# A nanobody interface with the putative N-acetyltransferase YjcF

The starting design is a 125-residue nanobody that rests mainly on its CDR3 loop, with support from CDR1 and CDR2. Its target is YjcF, a putative N-acetyltransferase from Pseudomonadota.

Target sequence: MKNKLNGAWNTFDALSPRDVHDLLKLRQDVFMLEQDCLFPEIDGNDPDTEHYLLRDAETGALAGAIRLSSSDDGAVRIGRVVVAQSHRGLGLGRDLMLAGMEKARQIAPSGQVHLSAQAHLEKFYASLGFRTVSEVYLEDDIPHIDMIASH

Starting nanobody: DVQLVESGGGLVQPGGSLRLSCAASGRPVSRNVNGWFRQAPGKEREFVVAIGPTGDTYDAVSLEGRFTISRDNAKNTVYLQINSLRPEDTAVYYCASLVPPGFYEPTSEEFYLYWGQGTLVTVSS

This is the structural model for those sequences.
Amino acid sequence: MKNKLNGAWNTFDALSPRDVHDLLKLRQDVFMLEQDCLFPEIDGNDPDTEHYLLRDAETGALAGAIRLSSSDDGAVRIGRVVVAQSHRGLGLGRDLMLAGMEKARQIAPSGQVHLSAQAHLEKFYASLGFRTVSEVYLEDDIPHIDMIASH
Amino acid sequence: DVQLVESGGGLVQPGGSLRLSCAASGRPVSRNVNGWFRQAPGKEREFVVAIGPTGDTYDAVSLEGRFTISRDNAKNTVYLQINSLRPEDTAVYYCASLVPPGFYEPTSEEFYLYWGQGTLVTVSS
Repeated sequence: MKNKLNGAWNTFDALSPRDVHDLLKLRQDVFMLEQDCLFPEIDGNDPDTEHYLLRDAETGALAGAIRLSSSDDGAVRIGRVVVAQSHRGLGLGRDLMLAGMEKARQIAPSGQVHLSAQAHLEKFYASLGFRTVSEVYLEDDIPHIDMIASH
Repeated sequence: DVQLVESGGGLVQPGGSLRLSCAASGRPVSRNVNGWFRQAPGKEREFVVAIGPTGDTYDAVSLEGRFTISRDNAKNTVYLQINSLRPEDTAVYYCASLVPPGFYEPTSEEFYLYWGQGTLVTVSS
């Protein structure tokens, strides 16, 4: 049974200190601790990007998040797509991606959306309108591909 | 490169118990999500249980808690304990694993990268 979830886009400056804490804790828990990967997860770019925070309506817990940035050429990059352990198995990754793609249509209606994915997930992202645009490459010994979607 | 080898399948009587093993190589089981799927004759493959790197488990609700996943990191092996076996549990059981991205659906086979060849469990009617 899935609790009601509330999602909202925020500029970084609109995030409360609690929102920033929860966001960074979630990203640390998943990208560094669960993945057992030491890297500069806080990369200096959060202040200049848009953030979608998906919260459990009953508990207030941060269930998932994504980060969306745009470049000078109108391209949009979706990154930092994360779902909390407590909320996995509920299809939230697809929900987060759909929210990101809708936001991208709003801010860059003629641009492309870019992401990097583990290569075996090509079909998942293809079902959302992405296509592969790179050769397979390794990141931490795991095959990856770059993908784009157009509006 | 990860390889997964299942063992422990066989013929059991209704109400009995069985433990399946999945020996892994290539990566520590503690760094992956490890899951069990099954495919009964004439049916689609379905999710059974999974365990994440931090020890959290995910169970198929329809199986009423009769299936328990565990792991032994020192032996790099994942286990499936099946209790109160029923004839409808007859299936080929597959061990699978994925390297966790920022999100994944442990119940969806499309997220699993590595698969074993399967082991047959037959429950006599």

Residues are numbered sequentially along each chain, not by an antibody scheme. In CDR3, Phe103 lies against the target's Val81, Val83, Gly93 and Phe124, while Glu105 meets a glycine-rich target loop. CDR2 reaches the target's Glu34, Gln85 and Arg88, and Arg31 of CDR1 forms a salt bridge with the target's Asp36.

All structures and binding changes here are computed, and none has been checked by measurement. Each mutant is made from the running best and compared with it.

## CDR3 and its hold on the target

What does E105G do beside the glycine-rich loop? Predicted affinity falls sharply, and the mutant cannot be placed reliably on the target. Glu105 hydrogen-bonds to the backbone of the target's Gly89, Leu90 and Gly91. A carboxylate suits a run of backbone NH groups, so removing it probably removes an anchor.

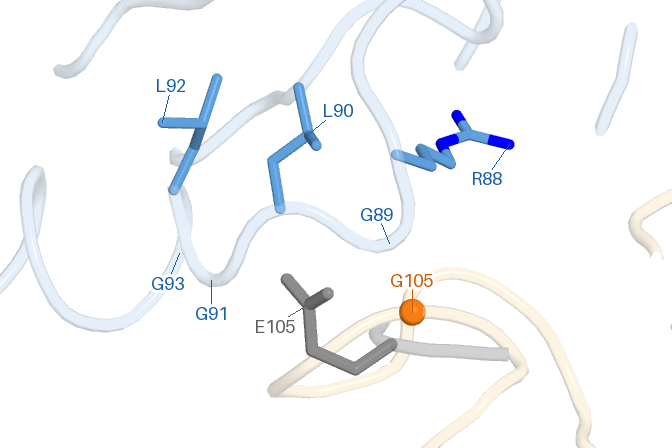
E105G is shown beside target residues Arg88 to Gly93, with the old side chain gray, the replacement orange and the target blue. Throughout, dashed lines are the polar contacts of just the one model drawn; a bond that most other predictions lack is treated as absent in the text.

How does the design respond to F103P? Its predicted affinity falls. The ring's packing against the target's Val81, Val83, Gly93 and Phe124 gives way to a proline that only grazes Leu121 and Tyr125. The binder's Pro100, Pro101 and Gly102 also lose backbone hydrogen bonds, suggesting that proline both underfills a hydrophobic site and distorts the loop.

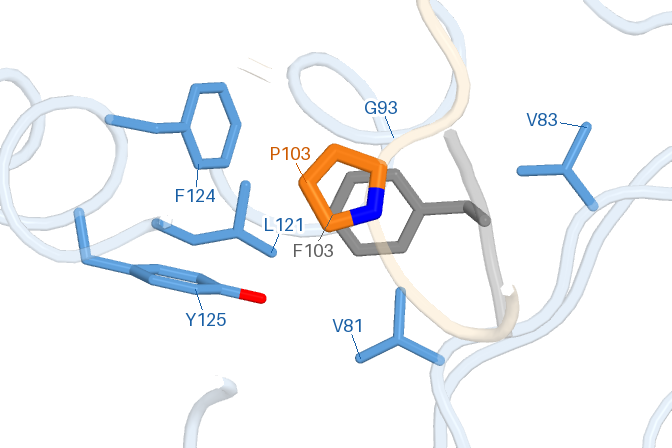
F103P is shown with the target's Val81, Val83, Leu121, Phe124 and Tyr125.

Does a larger ring, Y104W, make a difference? Predicted affinity stays about level, and tyrosine is retained. Tyr104 hydrogen-bonds to the target's Glu34 and Arg88 and lies against Arg88, whereas tryptophan keeps only the packing. Elsewhere, the binder's Pro101 gains contact with the target's Leu121, and its Asp56 loses a hydrogen bond to the target's Gln85.

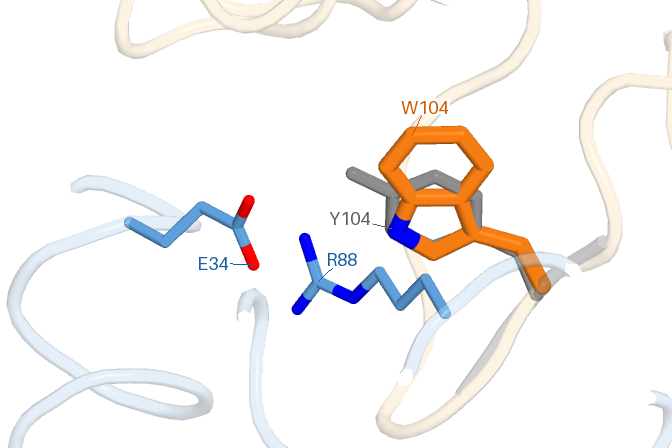
Y104W is shown with the target's Glu34 and Arg88.

What follows from Y112S, farther along CDR3? There is a large fall in predicted affinity, and no dependable bound arrangement emerges. Tyr112 only brushes the target's His120, so direct contacts do not explain this. The ring may help hold CDR3 in shape.

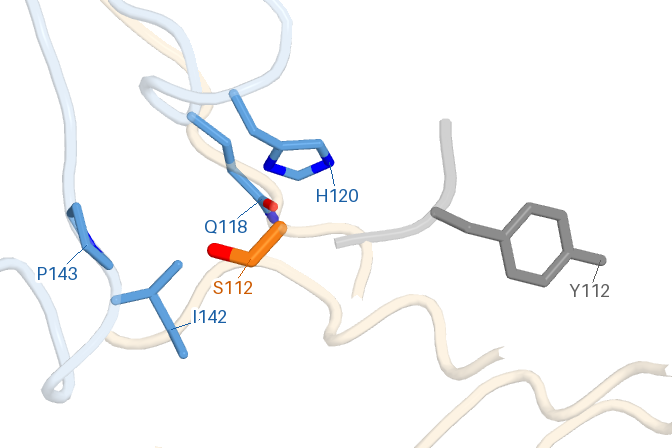
Y112S is shown near the target's Gln118, His120, Ile142 and Pro143.

What happens when P101F exchanges proline for an aromatic residue? Predicted affinity rises, making this mutant the running best. Phe101 keeps the backbone hydrogen bond to the target's Gln35 and adds packing against Leu121, a plausible hydrophobic source of the gain. Nearby, the binder's Val99 settles against the target's Gln118, while its Pro100 loses a backbone bond to Gln35.

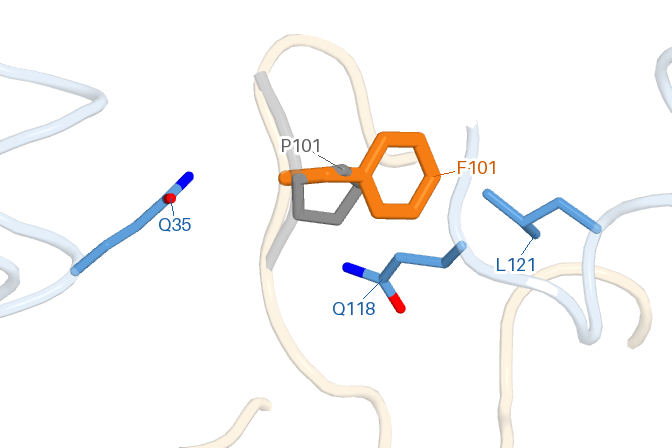
P101F is shown with the target's Gln35, Gln118 and Leu121.

How does a shorter side chain, L113A, fare? Predicted affinity rises, and Ala113 is carried forward with Phe101. Leucine and alanine both contact the target's His120, and the binder's Val99 loses its packing against the target's Gln118. These contacts offer no clear reason, though a small residue may fit more easily beside His120.

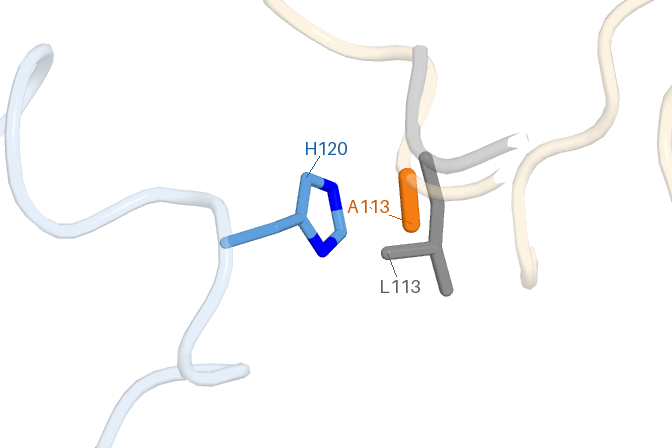
L113A is shown beside the target's His120.

What is the effect of F101V? Predicted affinity falls steeply. Phe101 lies against the target's Gln118 and Leu121, whereas valine contacts Cys37 and Ile142 and makes a backbone hydrogen bond to Gln118. Although other hydrogen bonds appear, the binder's Gly102 and Phe103 both lose their hold on the target's Val83. The short, branched side chain seems to seat the loop differently.

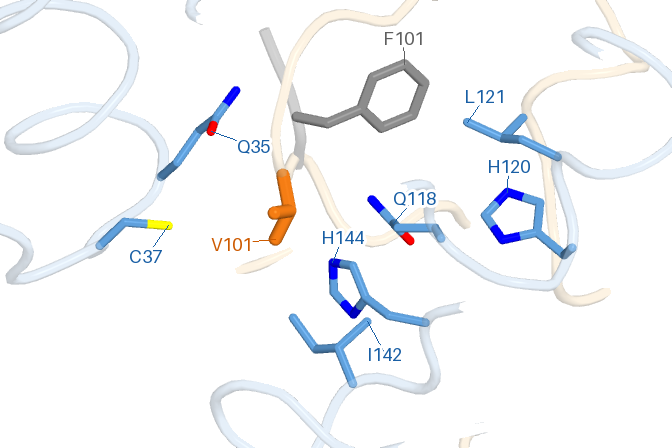
F101V is shown with the target's Cys37, Gln118, Leu121 and Ile142.

What does A113F bring to the same loop? It produces a large fall in predicted affinity. Position 113 still contacts the target's His120, but the binder's Phe101 leaves the target's Leu121 for Cys37, and its Val99 and Gly102 lose backbone bonds to the target's Gln118 and Val83. Together with L113A, this suggests that bulk here interferes with the seating of CDR3.

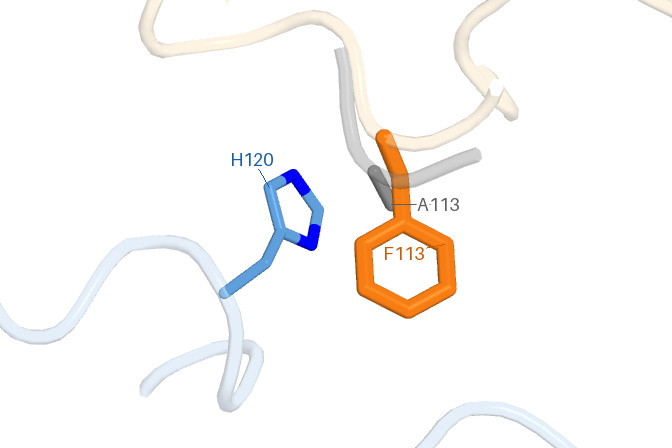
A113F is shown beside the target's His120.

How does a polar ring, F101H, compare? Predicted affinity falls, so Phe101 stays. In place of phenylalanine's packing against the target's Gln118 and Leu121, histidine makes only glancing contact with Gln35, Gln118, Glu139 and His144. Aromatic character alone appears insufficient without a larger nonpolar surface.

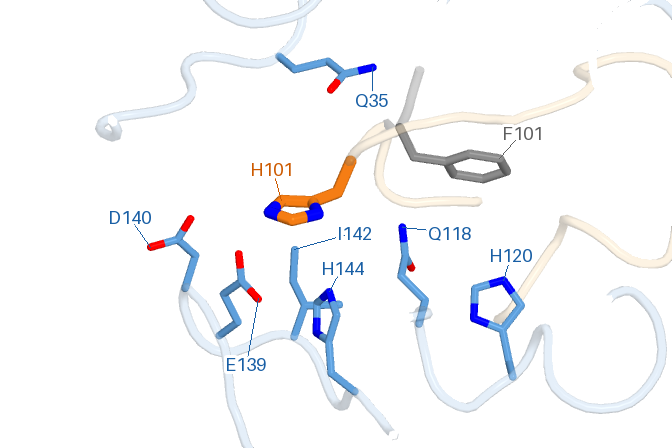
F101H is shown with the target's Gln35, Gln118, Glu139 and His144.

## Around the target's Glu34 and Gln35

Does T54L in CDR2 change anything? Predicted affinity is essentially unchanged, and the replacement is not kept. Threonine and leucine both rest against the target's Glu34. The binder's Pro106 gains contact with the target's Arg88, while its Asp56 comes close to the similarly charged Glu34, and these effects may offset each other.

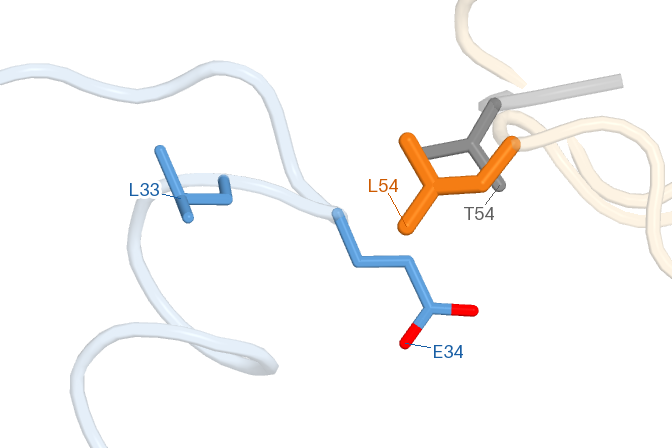
T54L is shown with the target's Leu33 and Glu34.

What about R31Y in CDR1? Predicted affinity falls sharply, and the mutant's placement becomes uncertain. In the running best, Arg31 only skims the target's Gln35 and Asp140, too little to explain the loss. Its positive charge may matter near these partly acidic surroundings.

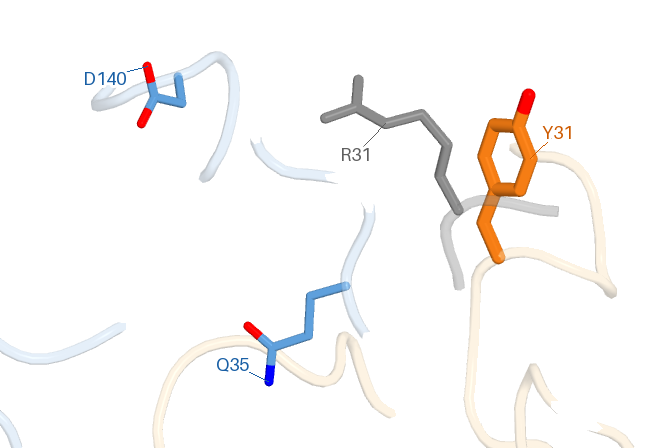
R31Y is shown with the target's Gln35 and Asp140.

How does Y104W behave with Phe101 and Ala113 present? Here predicted affinity rises, and Trp104 joins the running best. Like tyrosine, it packs against the target's Glu34 and Arg88 and hydrogen-bonds to Glu34, although the bond to Arg88 is lost. The binder's Glu110 also gains contact with the target's Phe124. The indole NH can donate to a carboxylate, and keeping the Glu34 bond, which the earlier Y104W mutant lacks, may account for the different outcome.

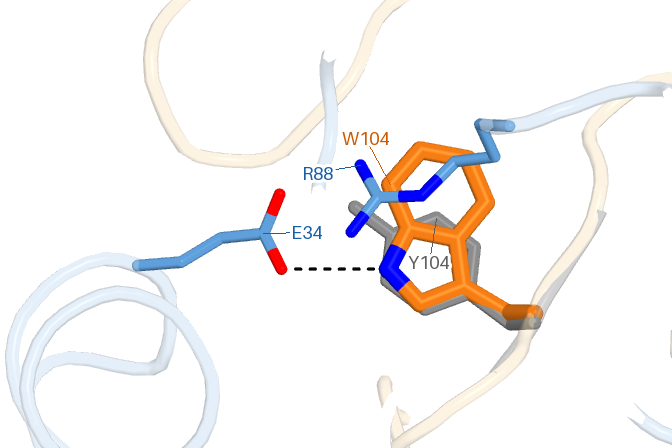
Y104W is shown next to the target's Glu34 and Arg88.

What does a positive charge, F101R, do? Predicted affinity falls. Arginine gives up the target's Leu121 for a salt bridge with Asp140 and a hydrogen bond to the Gln35 backbone. Among other shifts, the binder's Arg31 gains a salt bridge with the target's Asp36, while its Gly102 loses the bond to the target's Val83. The new polar contacts apparently cannot make up for the lost packing and backbone pairing.

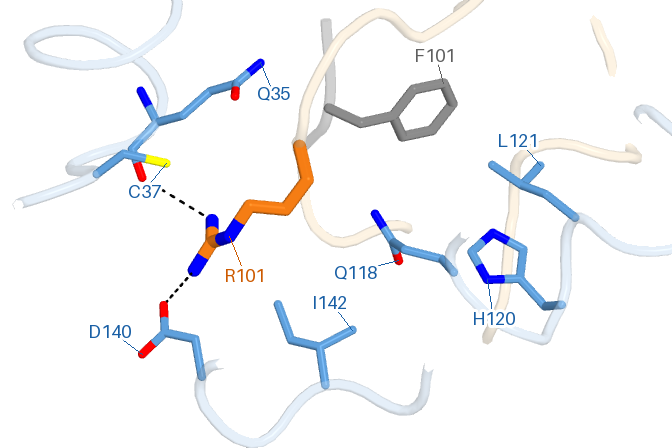
F101R is shown with the target's Gln35, Leu121 and Asp140.

What happens when G102L adds a side chain? The fall in predicted affinity is large. Gly102 pairs backbone to backbone with the target's Val83, whereas leucine lies against Phe31. The binder's Phe103 now reaches the target's Met97, and its Glu105 loses the bond to the target's Gly91. Glycine probably permits a close approach or backbone shape that leucine cannot match.

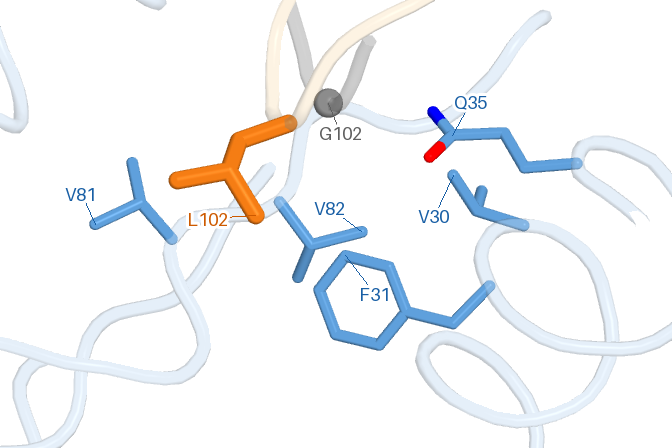
G102L is shown with the target's Val30, Phe31, Gln35, Val81 and Val82.

## The rim of the interface

How does Y114T affect the design? Predicted affinity holds about steady, and the running best is unchanged. Tyr114 has only a faint contact with the target's Pro143, and threonine has no lasting one, so the ring seems to contribute little.

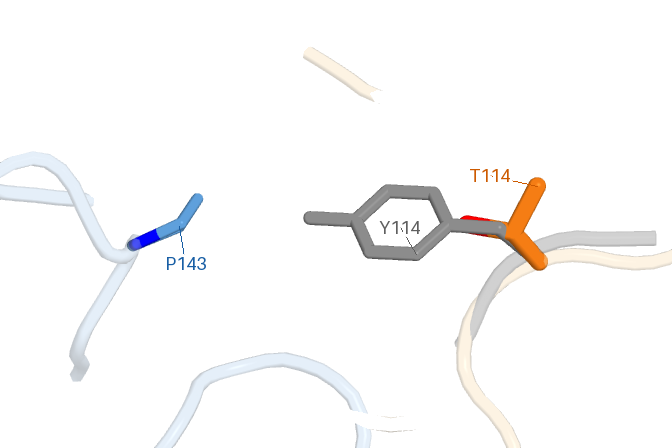
Y114T is shown near the target's Pro143.

Does T107P, which restricts the CDR3 backbone, alter the result? Predicted affinity hardly moves, and Thr107 stays. Neither residue touches the target consistently. A new hydrogen bond from the binder's Tyr58 to the target's Gln85 brings no evident benefit.

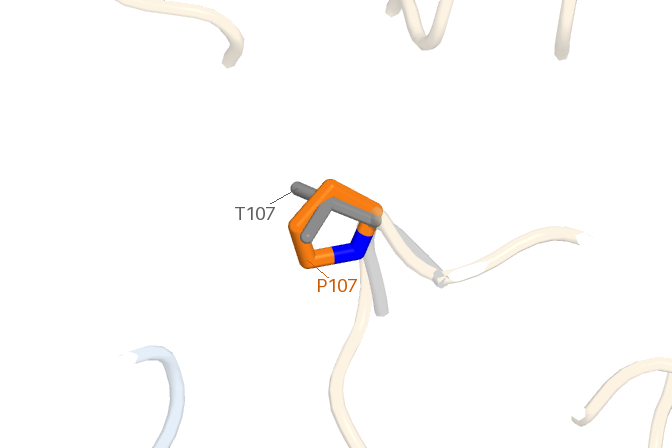
T107P is shown with no target residue close enough to draw.

What comes of T57V in CDR2? Predicted affinity is much the same, and valine is not carried forward. Exchanging a hydroxyl for a methyl preserves the side chain's shape, and neither version maintains contact with the target.

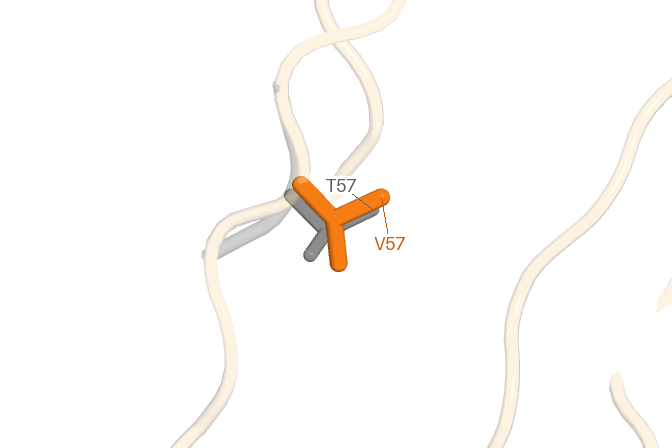
T57V is shown with no target residue within drawing range.

How does R31M, long but uncharged, fare? Predicted affinity falls steeply. Arg31 hydrogen-bonds to the backbone of the target's Asp36 in the running best, while methionine finds no stable partner. Taken with R31Y, this points to a role for arginine's charge or hydrogen-bond donors that size alone does not fill.

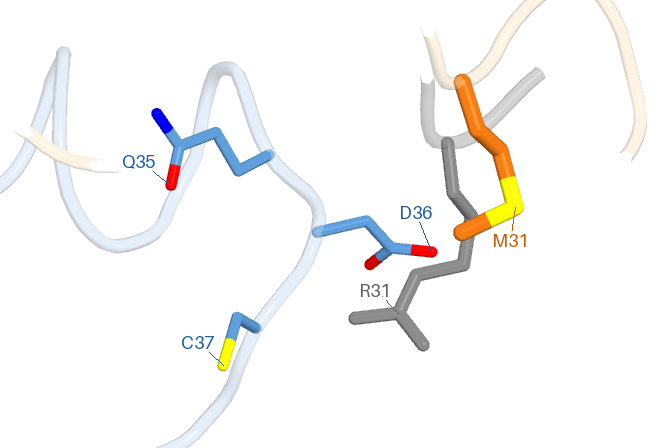
R31M is shown with the target's Gln35, Asp36 and Cys37.

## The interface as a whole

The best design overall is P101F+Y104W+L113A. Its predicted affinity is far above that of the start, and its interface is modelled with confidence.

Final nanobody: DVQLVESGGGLVQPGGSLRLSCAASGRPVSRNVNGWFRQAPGKEREFVVAIGPTGDTYDAVSLEGRFTISRDNAKNTVYLQINSLRPEDTAVYYCASLVPFGFWEPTSEEFYAYWGQGTLVTVSS

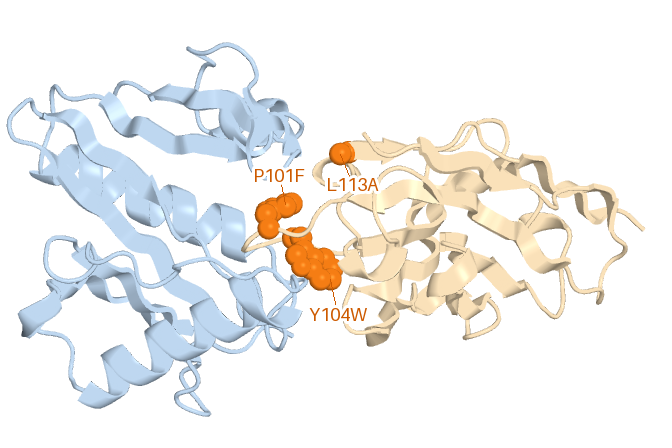
The final complex shows the target in pale blue and the binder in pale orange, with the side chains of P101F+Y104W+L113A as orange spheres.

The predictions favor a binder with a hydrophobic CDR3 core: Phe101 against the target's Leu121, and Phe103 among the target's Val81, Val83, Phe124 and Tyr125. The binder's Phe111 shares this patch, though no mutant tests it. Around that core, they favor Gly102 for backbone pairing with the target's Val83, Glu105 for the glycine-rich loop, and Arg31 near the target's Asp36. A small residue suits binder position 113, and with Phe101 and Ala113 in place, Trp104 is preferred against the target's Glu34 and Arg88.

The predictions argue against bulk at binder positions 102 and 113, proline at 103, and valine, histidine or arginine at 101. They also discourage removing Glu105, Arg31 or Tyr112, even though the tyrosine scarcely meets the target. The replacements tried at 54, 57, 107 and 114 make little difference. New contacts tend not to help predicted affinity when they cost CDR3 its hold on the target's Val83 or Leu121.